Edits to a nanobody directed at a Bacillales group-specific protein

The target was a group-specific protein from Bacillales, or possibly one domain of it.

Target sequence: MFDIKIDERKIEELFLKELRKRLDQIEQRKTFWDMKELCKQTSMSENTIKEKFFYDERFPKYKIGGKWYFPVLEAESFLLMWIKEQ

Starting nanobody, numbered sequentially along the chain: QVQLVESGGGSVQAGGSLRLSCAASGSTISDYDMGWYRQAPGKQRELVAAINSDGKTQYADFVKGRFTISRDNAKNTVYLQMNSLKPEDTAVYYCKAMGGDDDTVYLSYDYWGQGTQVTVSS

Folding the sequences together gives this model.
Amino acid sequence: MFDIKIDERKIEELFLKELRKRLDQIEQRKTFWDMKELCKQTSMSENTIKEKFFYDERFPKYKIGGKWYFPVLEAESFLLMWIKEQ
Amino acid sequence: QVQLVESGGGSVQAGGSLRLSCAASGSTISDYDMGWYRQAPGKQRELVAAINSDGKTQYADFVKGRFTISRDNAKNTVYLQMNSLKPEDTAVYYCKAMGGDDDTVYLSYDYWGQGTQVTVSS
């Protein structure tokens, strides 16, 4: 009788790799996002962000050296409030 | 420091048109995102239209093609052409400049005009 074993070591390796990747992301948390990171963090395109909330008066944004930056804690707080109103 | 002065507001009958102007001074606005916002009594101030430094526009859903924002950087001025006006468009309209570069301050600031009243009667 042949047991078809799920390769438990391979599954464990993939899980640990994914866990390490997520922990590295947490340790690399920024104080500010740029537009590229805002797009990544919201899963939205820049066009969608500008259409939906970028110009909302409550959305915290600052332009430094010709680029937009978003303080992370304030942006997250706004997005949680904003999504509940949608 | 940017100073913004709105003009062109007034009273108009429903279905009419107005053109708002926002003249900027103190700095050029070519690098700013510009916006028009409005506030009716007892309501939150809300976006009407925005135009970025590249000329790309965004409009609030209630605009439904009735308003057009534009900018003339040579005149340091932003416009809001408002057509097919409705009584619910009655509000104070504010011009806003967002995100200018100023290396003499820690962060860029947003600047607001003092507002212009638009009144649309039935």

All structures and effects described here come from computation, and none was measured.

The first round applied D33H/K56E/L107Q to the starting design, and the predicted consequence was greatly weakened binding. Asp33, in the binder's CDR1, had hydrogen-bonded to the target's Tyr55 and rested against it. Leu107 in CDR3 had lain against the target's Ile64, while Lys56 in CDR2 had no lasting partner. The variant could not be placed reliably on the target. Both a bulky ring beside Tyr55 and a polar amide beside Ile64 were plausible liabilities, but their effects could not be separated. The starting design remained the running best.

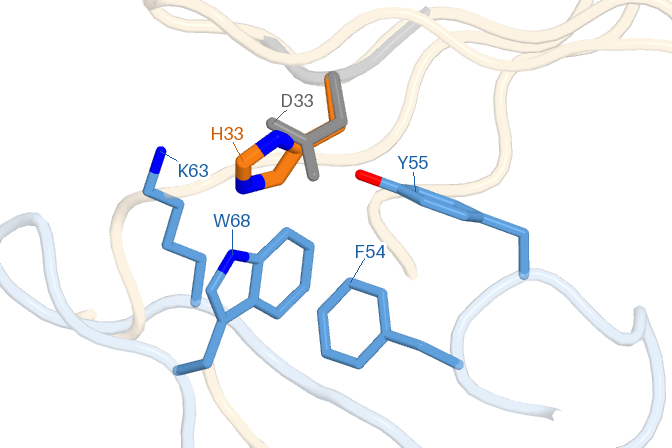
D33H, with the variant laid onto the earlier pose, near the target's Phe54, Tyr55, Lys63 and Trp68 (old side chain gray, new one orange, target residues blue). Here and below, any dashes link polar atoms that lie close in one sampled model; only those that persist from model to model count as bonds in the text.

S108K, in the second round, appeared to impair predicted binding. The binder's Ser108 in CDR3 had sat against the target's Lys63 and hydrogen-bonded to its backbone, whereas the lysine variant had no dependable binding mode. A long side chain probably could not reproduce the close approach of a small hydroxyl, and its positive charge may also have repelled Lys63. The edit was dropped.

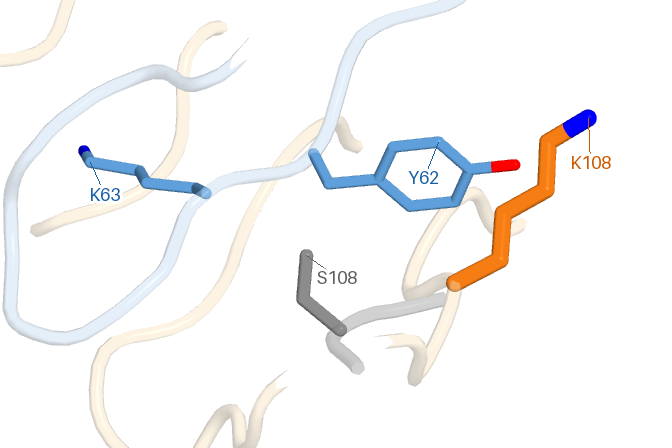
S108K beside the target's Tyr62 and Lys63.

Due to L107N/S108E in the third round, the modelled interaction was severely undermined. These edits replaced the CDR3 residues that had touched the target's Ile64 and Lys63, and the resulting complex was too uncertain to interpret. Glutamate might seem a natural partner for Lys63, but the serine had bonded to that residue's backbone, a role that an opposite charge does not fill. The loss of leucine's nonpolar surface may have contributed as well. Neither edit was kept.

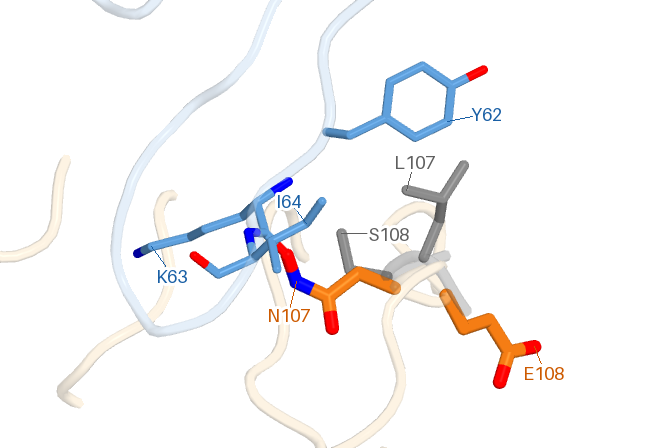
L107N/S108E near the target's Tyr62, Lys63 and Ile64.

The fourth round tested A50Y, with much weaker binding as the predicted consequence. Ala50, in the binder's CDR2, had lain against the target's Tyr55, as had the binder's Asp33, Leu47, Gln58 and Met98. No trustworthy complex emerged with tyrosine there. The alanine's methyl group seemed to leave room for the target's ring, and a second ring probably competed for that space. Alanine was retained.

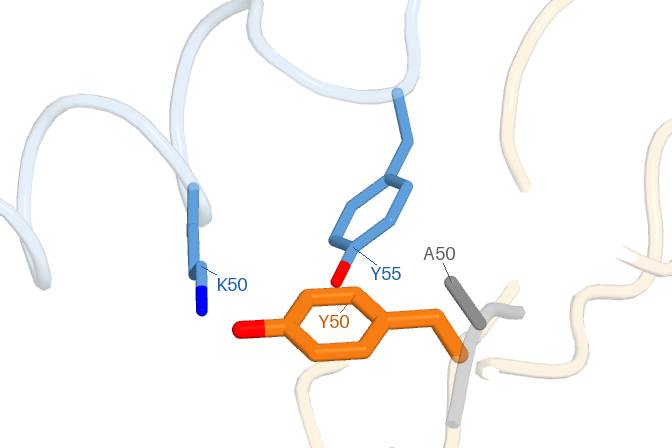
A50Y next to the target's Lys50 and Tyr55.

In the fifth round, Q58T appeared to improve binding in the prediction. Gln58 in CDR2 had stretched across the target's Lys50, Glu51 and Tyr55, and the shorter threonine stayed in contact with Tyr55. The glutamine's wider reach, which had yielded no hydrogen bond, was apparently worth little. A compact, branched side chain may have fitted the edge of the ring at less cost in flexibility. This variant became the running best.

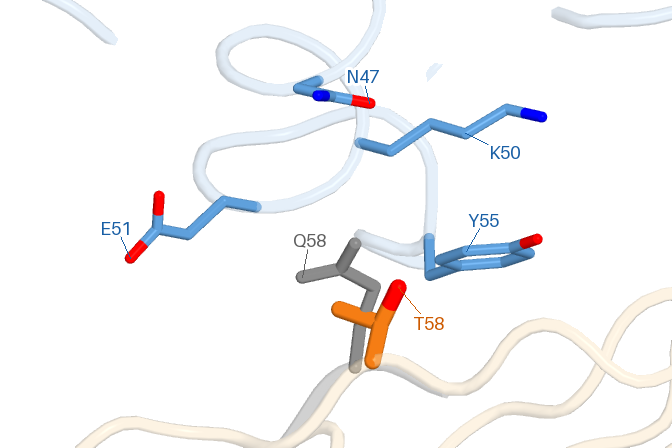
Q58T among the target's Asn47, Lys50, Glu51 and Tyr55.

With S53D/D102G in the sixth round, the computed interaction was reinforced. Neither of these binder positions had held a stable contact before. The new Asp53 in CDR2 formed a salt bridge with the target's Lys63, and Gly102 in CDR3 remained without a partner. Elsewhere, the binder's Leu107 came to rest on the target's Tyr62. Charge pairing was the most evident explanation, although the flexible glycine may also have helped CDR3 to settle. Both edits were carried forward.

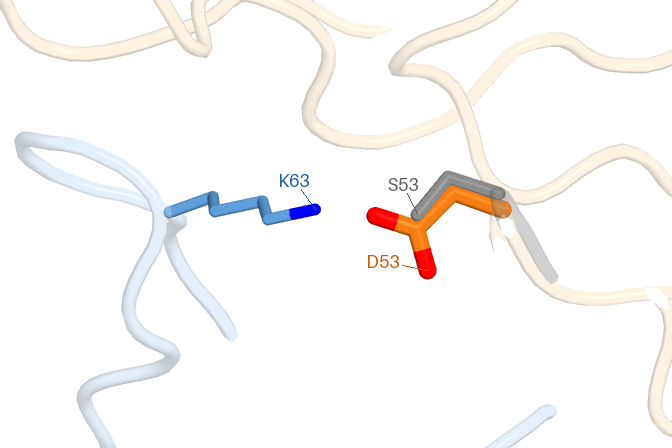
S53D and the target's Lys63.

The seventh round introduced S108W, and the expected consequence was weakened binding. In the running best, the binder's Ser108 had lain against the target's Lys63 and hydrogen-bonded to its backbone, including through its own main chain. Trp108 made no consistent contact with the target. The bulky indole probably kept this stretch of CDR3 from approaching closely. Since lysine had also fared poorly, size seemed a more general explanation than charge. Serine stayed in place.

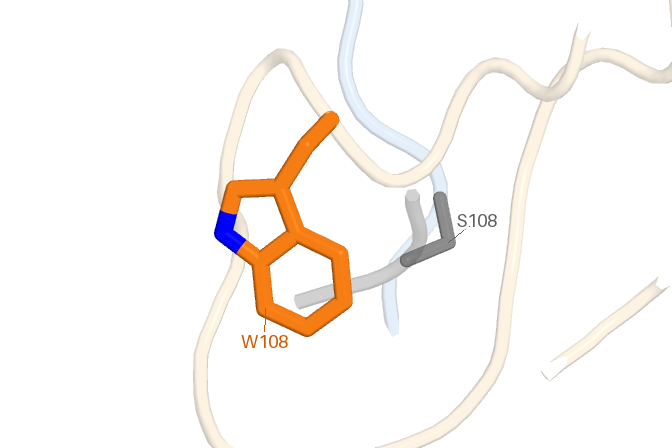
S108W, with the old binder laid onto the new pose and no target residue close enough to be drawn.

D33Q, in the eighth round, appeared to impair modelled binding severely. The binder's Asp33 had hydrogen-bonded to the target's Tyr55 and was now in contact with both that ring and Trp68. With glutamine, the binder's placement became uncertain. An amide can also form hydrogen bonds, but glutamine is longer and uncharged, so this site probably depended on aspartate's short reach, its charge, or both. The earlier variant containing histidine was consistent with this reading. The running best was unchanged.

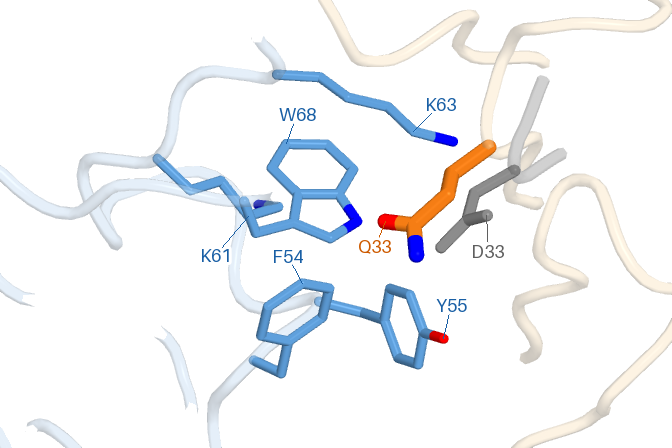
D33Q among the target's Phe54, Tyr55, Lys61, Lys63 and Trp68.

Due to A50P/G99L/T104S in the ninth round, the predicted interaction was badly undermined. The binder's Ala50 had supported the target's Tyr55. In CDR3, Gly99 had only grazed the target's Lys63 and Trp68, and Thr104 had no regular contact. No reliable complex was obtained for the variant. Proline could have distorted the strand at position 50, and leucine could have crowded the gap at position 99, but neither could be singled out. All three edits were discarded.

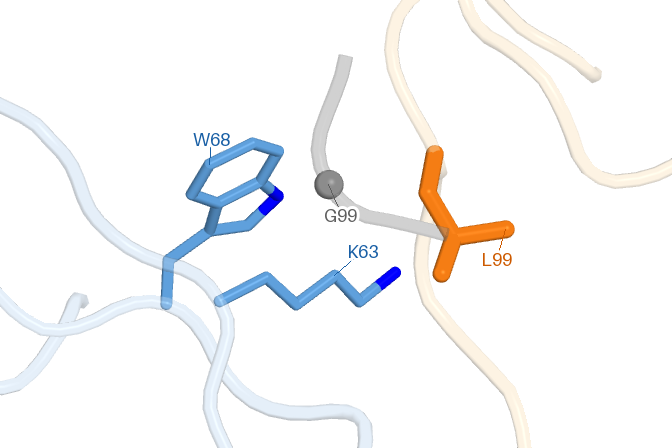
G99L near the target's Lys63 and Trp68.

The tenth round combined G99T/T104N, and the computed consequence was a large loss of binding. The same two CDR3 positions were involved, and again the binding mode was left unresolved. Because Gly99 lay close to the target's Lys63 and Trp68 while Thr104 had no partner, the branched side chain at position 99 was the likelier cause, though it was not tested alone. The pair was not adopted.

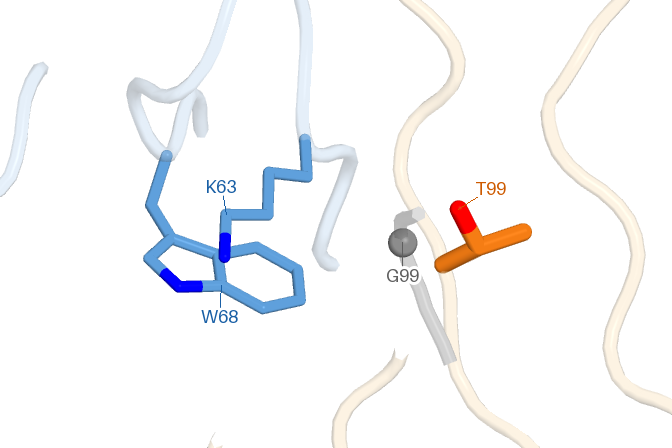
G99T near the target's Lys63 and Trp68.

A50L/D101Q, in the eleventh round, appeared to impair predicted binding greatly. Besides replacing the alanine against the target's Tyr55, it removed a CDR3 aspartate that had brushed the target's Gly65 and Gly66. The new contacts could not be established. Leucine is nonpolar like alanine, so any harm it did probably came from its bulk, as suspected for tyrosine, although D101Q may have shared the responsibility. The running best stood.

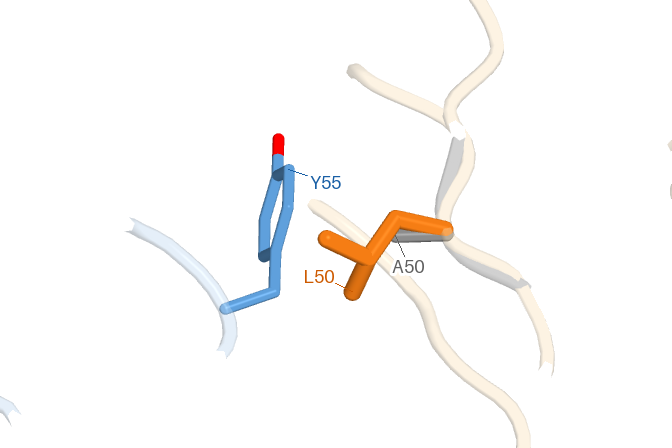
A50L beside the target's Tyr55, with the variant laid onto the earlier pose.

Through M34V/Y109N in the twelfth round, the modelled interaction was reinforced. Neither the binder's position 34 in CDR1 nor its position 109 in CDR3 held a steady contact with the target, before or after, so the contacts did not explain the gain. Each adjoins an interface residue, Asp33 or Ser108, and an indirect effect on loop shape was possible. Both edits entered the running best.

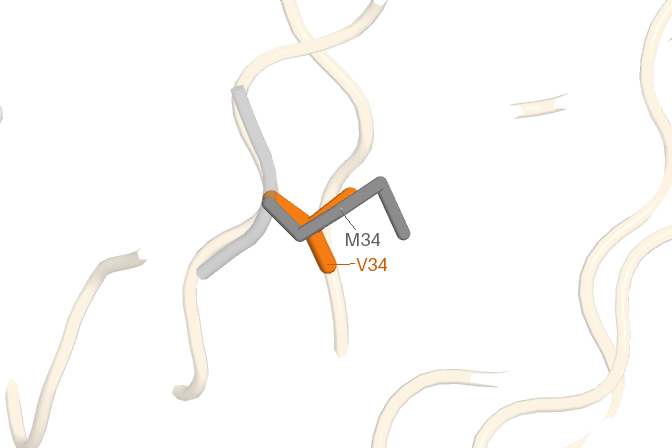
M34V, with no target residue close enough to be drawn.

The thirteenth round tried T58F/G99E, and the predicted consequence was sharply weakened binding. The binder's Thr58 had by then been lying against the target's Glu51 and Tyr55, with Gly99 still skirting Lys63 and Trp68. The variant had no well-supported position on the target. Phenylalanine may have been too large where threonine had outperformed glutamine, and glutamate may have lacked room despite the nearby positive charge. Either could have accounted for the result, and both were set aside.

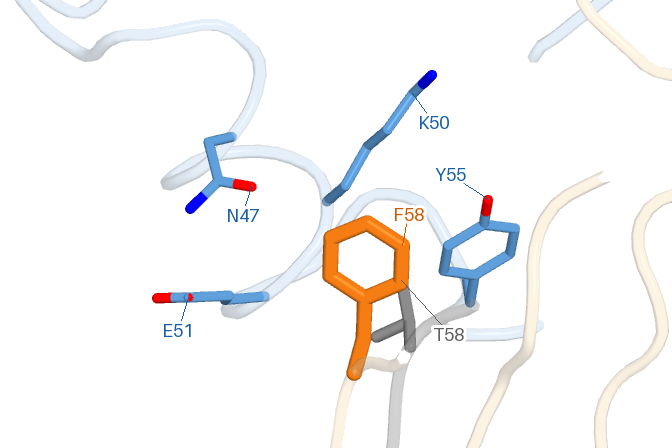
T58F among the target's Asn47, Lys50, Glu51 and Tyr55.

G99A, in the fourteenth round, appeared to impair computed binding severely. Where the binder's glycine had scarcely reached the target's Lys63 and Trp68, alanine pressed against both. More contact therefore did not mean a better fit. Even a methyl group seemed too much, either because space was tight or because CDR3 needed a backbone conformation that only glycine adopts readily. Either reason would also fit the variants containing leucine, threonine and glutamate here. Glycine was kept.

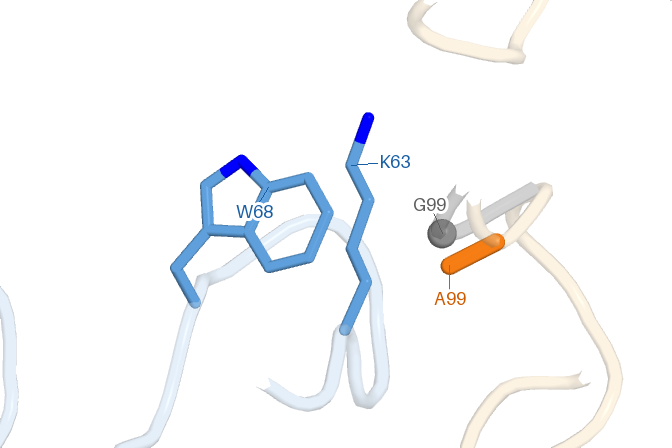
G99A beside the target's Lys63 and Trp68.

Due to N52D in the fifteenth round, the predicted interaction was reinforced. Asn52 in CDR2 had made only glancing contact with the target's Lys50 and Tyr55, whereas aspartate formed a salt bridge with Lys50. The binder's Asp31 also regained a backbone hydrogen bond to the target's Lys63, seen earlier in the starting design. Aspartate has nearly the shape of asparagine, so the edit probably added a complementary charge without crowding Tyr55. It was carried forward.

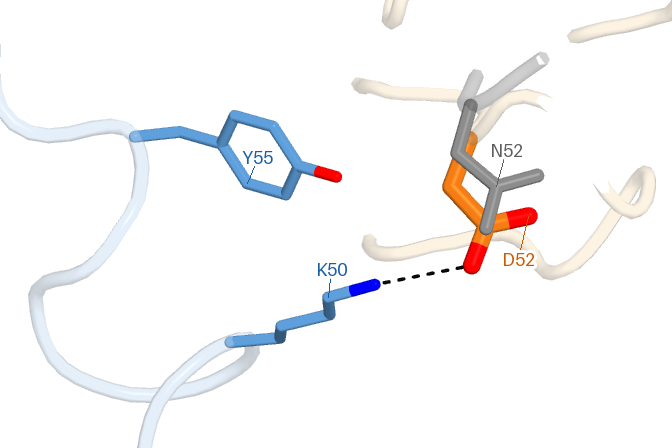
N52D near the target's Lys50 and Tyr55.

The sixteenth round applied T57P/G102T/L107V, with strengthened binding as the modelled consequence. The binder's position 57 in CDR2 had no stable contact before or after. In CDR3, Thr102 lost the glycine's faint touch on the target's Lys63, and Val107 only skimmed Tyr62, as leucine had by then. The visible gain was at the binder's unedited Asp101, which now lay against the target's Gly65 and hydrogen-bonded to the backbone of Gly65 and Gly66. The edits may have repositioned CDR3, although none could be credited individually. All three were kept.

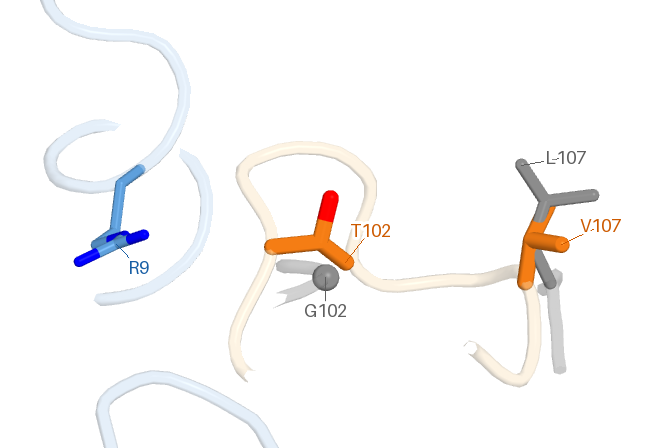
G102T/L107V, with the old binder laid onto the new pose and the target's Arg9 drawn.

This variant was the best overall, with a confidently modelled interface and far better predicted binding than the start. It carried M34V/N52D/S53D/T57P/Q58T/D102T/L107V/Y109N.

Final sequence: QVQLVESGGGSVQAGGSLRLSCAASGSTISDYDVGWYRQAPGKQRELVAAIDDDGKPTYADFVKGRFTISRDNAKNTVYLQMNSLKPEDTAVYYCKAMGGDTDTVYVSNDYWGQGTQVTVSS

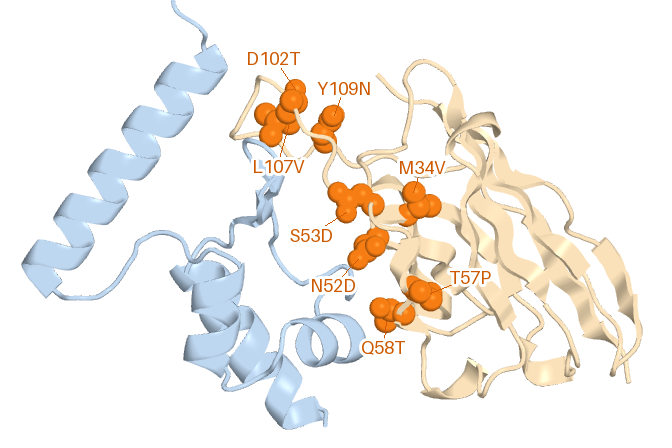
The whole final complex, with the target pale blue, the binder pale orange and side chains that differ from the start as orange spheres.

The predictions favored a binder that enclosed the target's Tyr55 without crowding it. On the binder, this meant a short hydrogen-bonding acid at position 33, a small alanine at 50 and a compact threonine at 58, with Leu47 and Met98 supplying nonpolar surface. Framework residues extended the interface, though they were never varied: Tyr37 bonded to the backbone of Tyr55, while Arg45 formed a salt bridge with the target's Glu57 and Trp112 rested against it. The predictions also favored aspartates at binder positions 52 and 53, facing the target's Lys50 and Lys63, with the binder's Lys56 bonding to the target's Asn47 nearby.

In CDR3, the favored arrangement kept glycine at 99, Asp101 against the target's Gly65 and Gly66, a nonpolar Val105 on Ile64, and a small serine at 108, which ended against Tyr62. The changes to avoid, on these predictions, were replacing Asp33, enlarging position 50 or 108, and putting any side chain at 99. Adding charge opposite a target lysine was favored where the side chain stayed about the same size, while adding bulk at the close-fitting positions was not.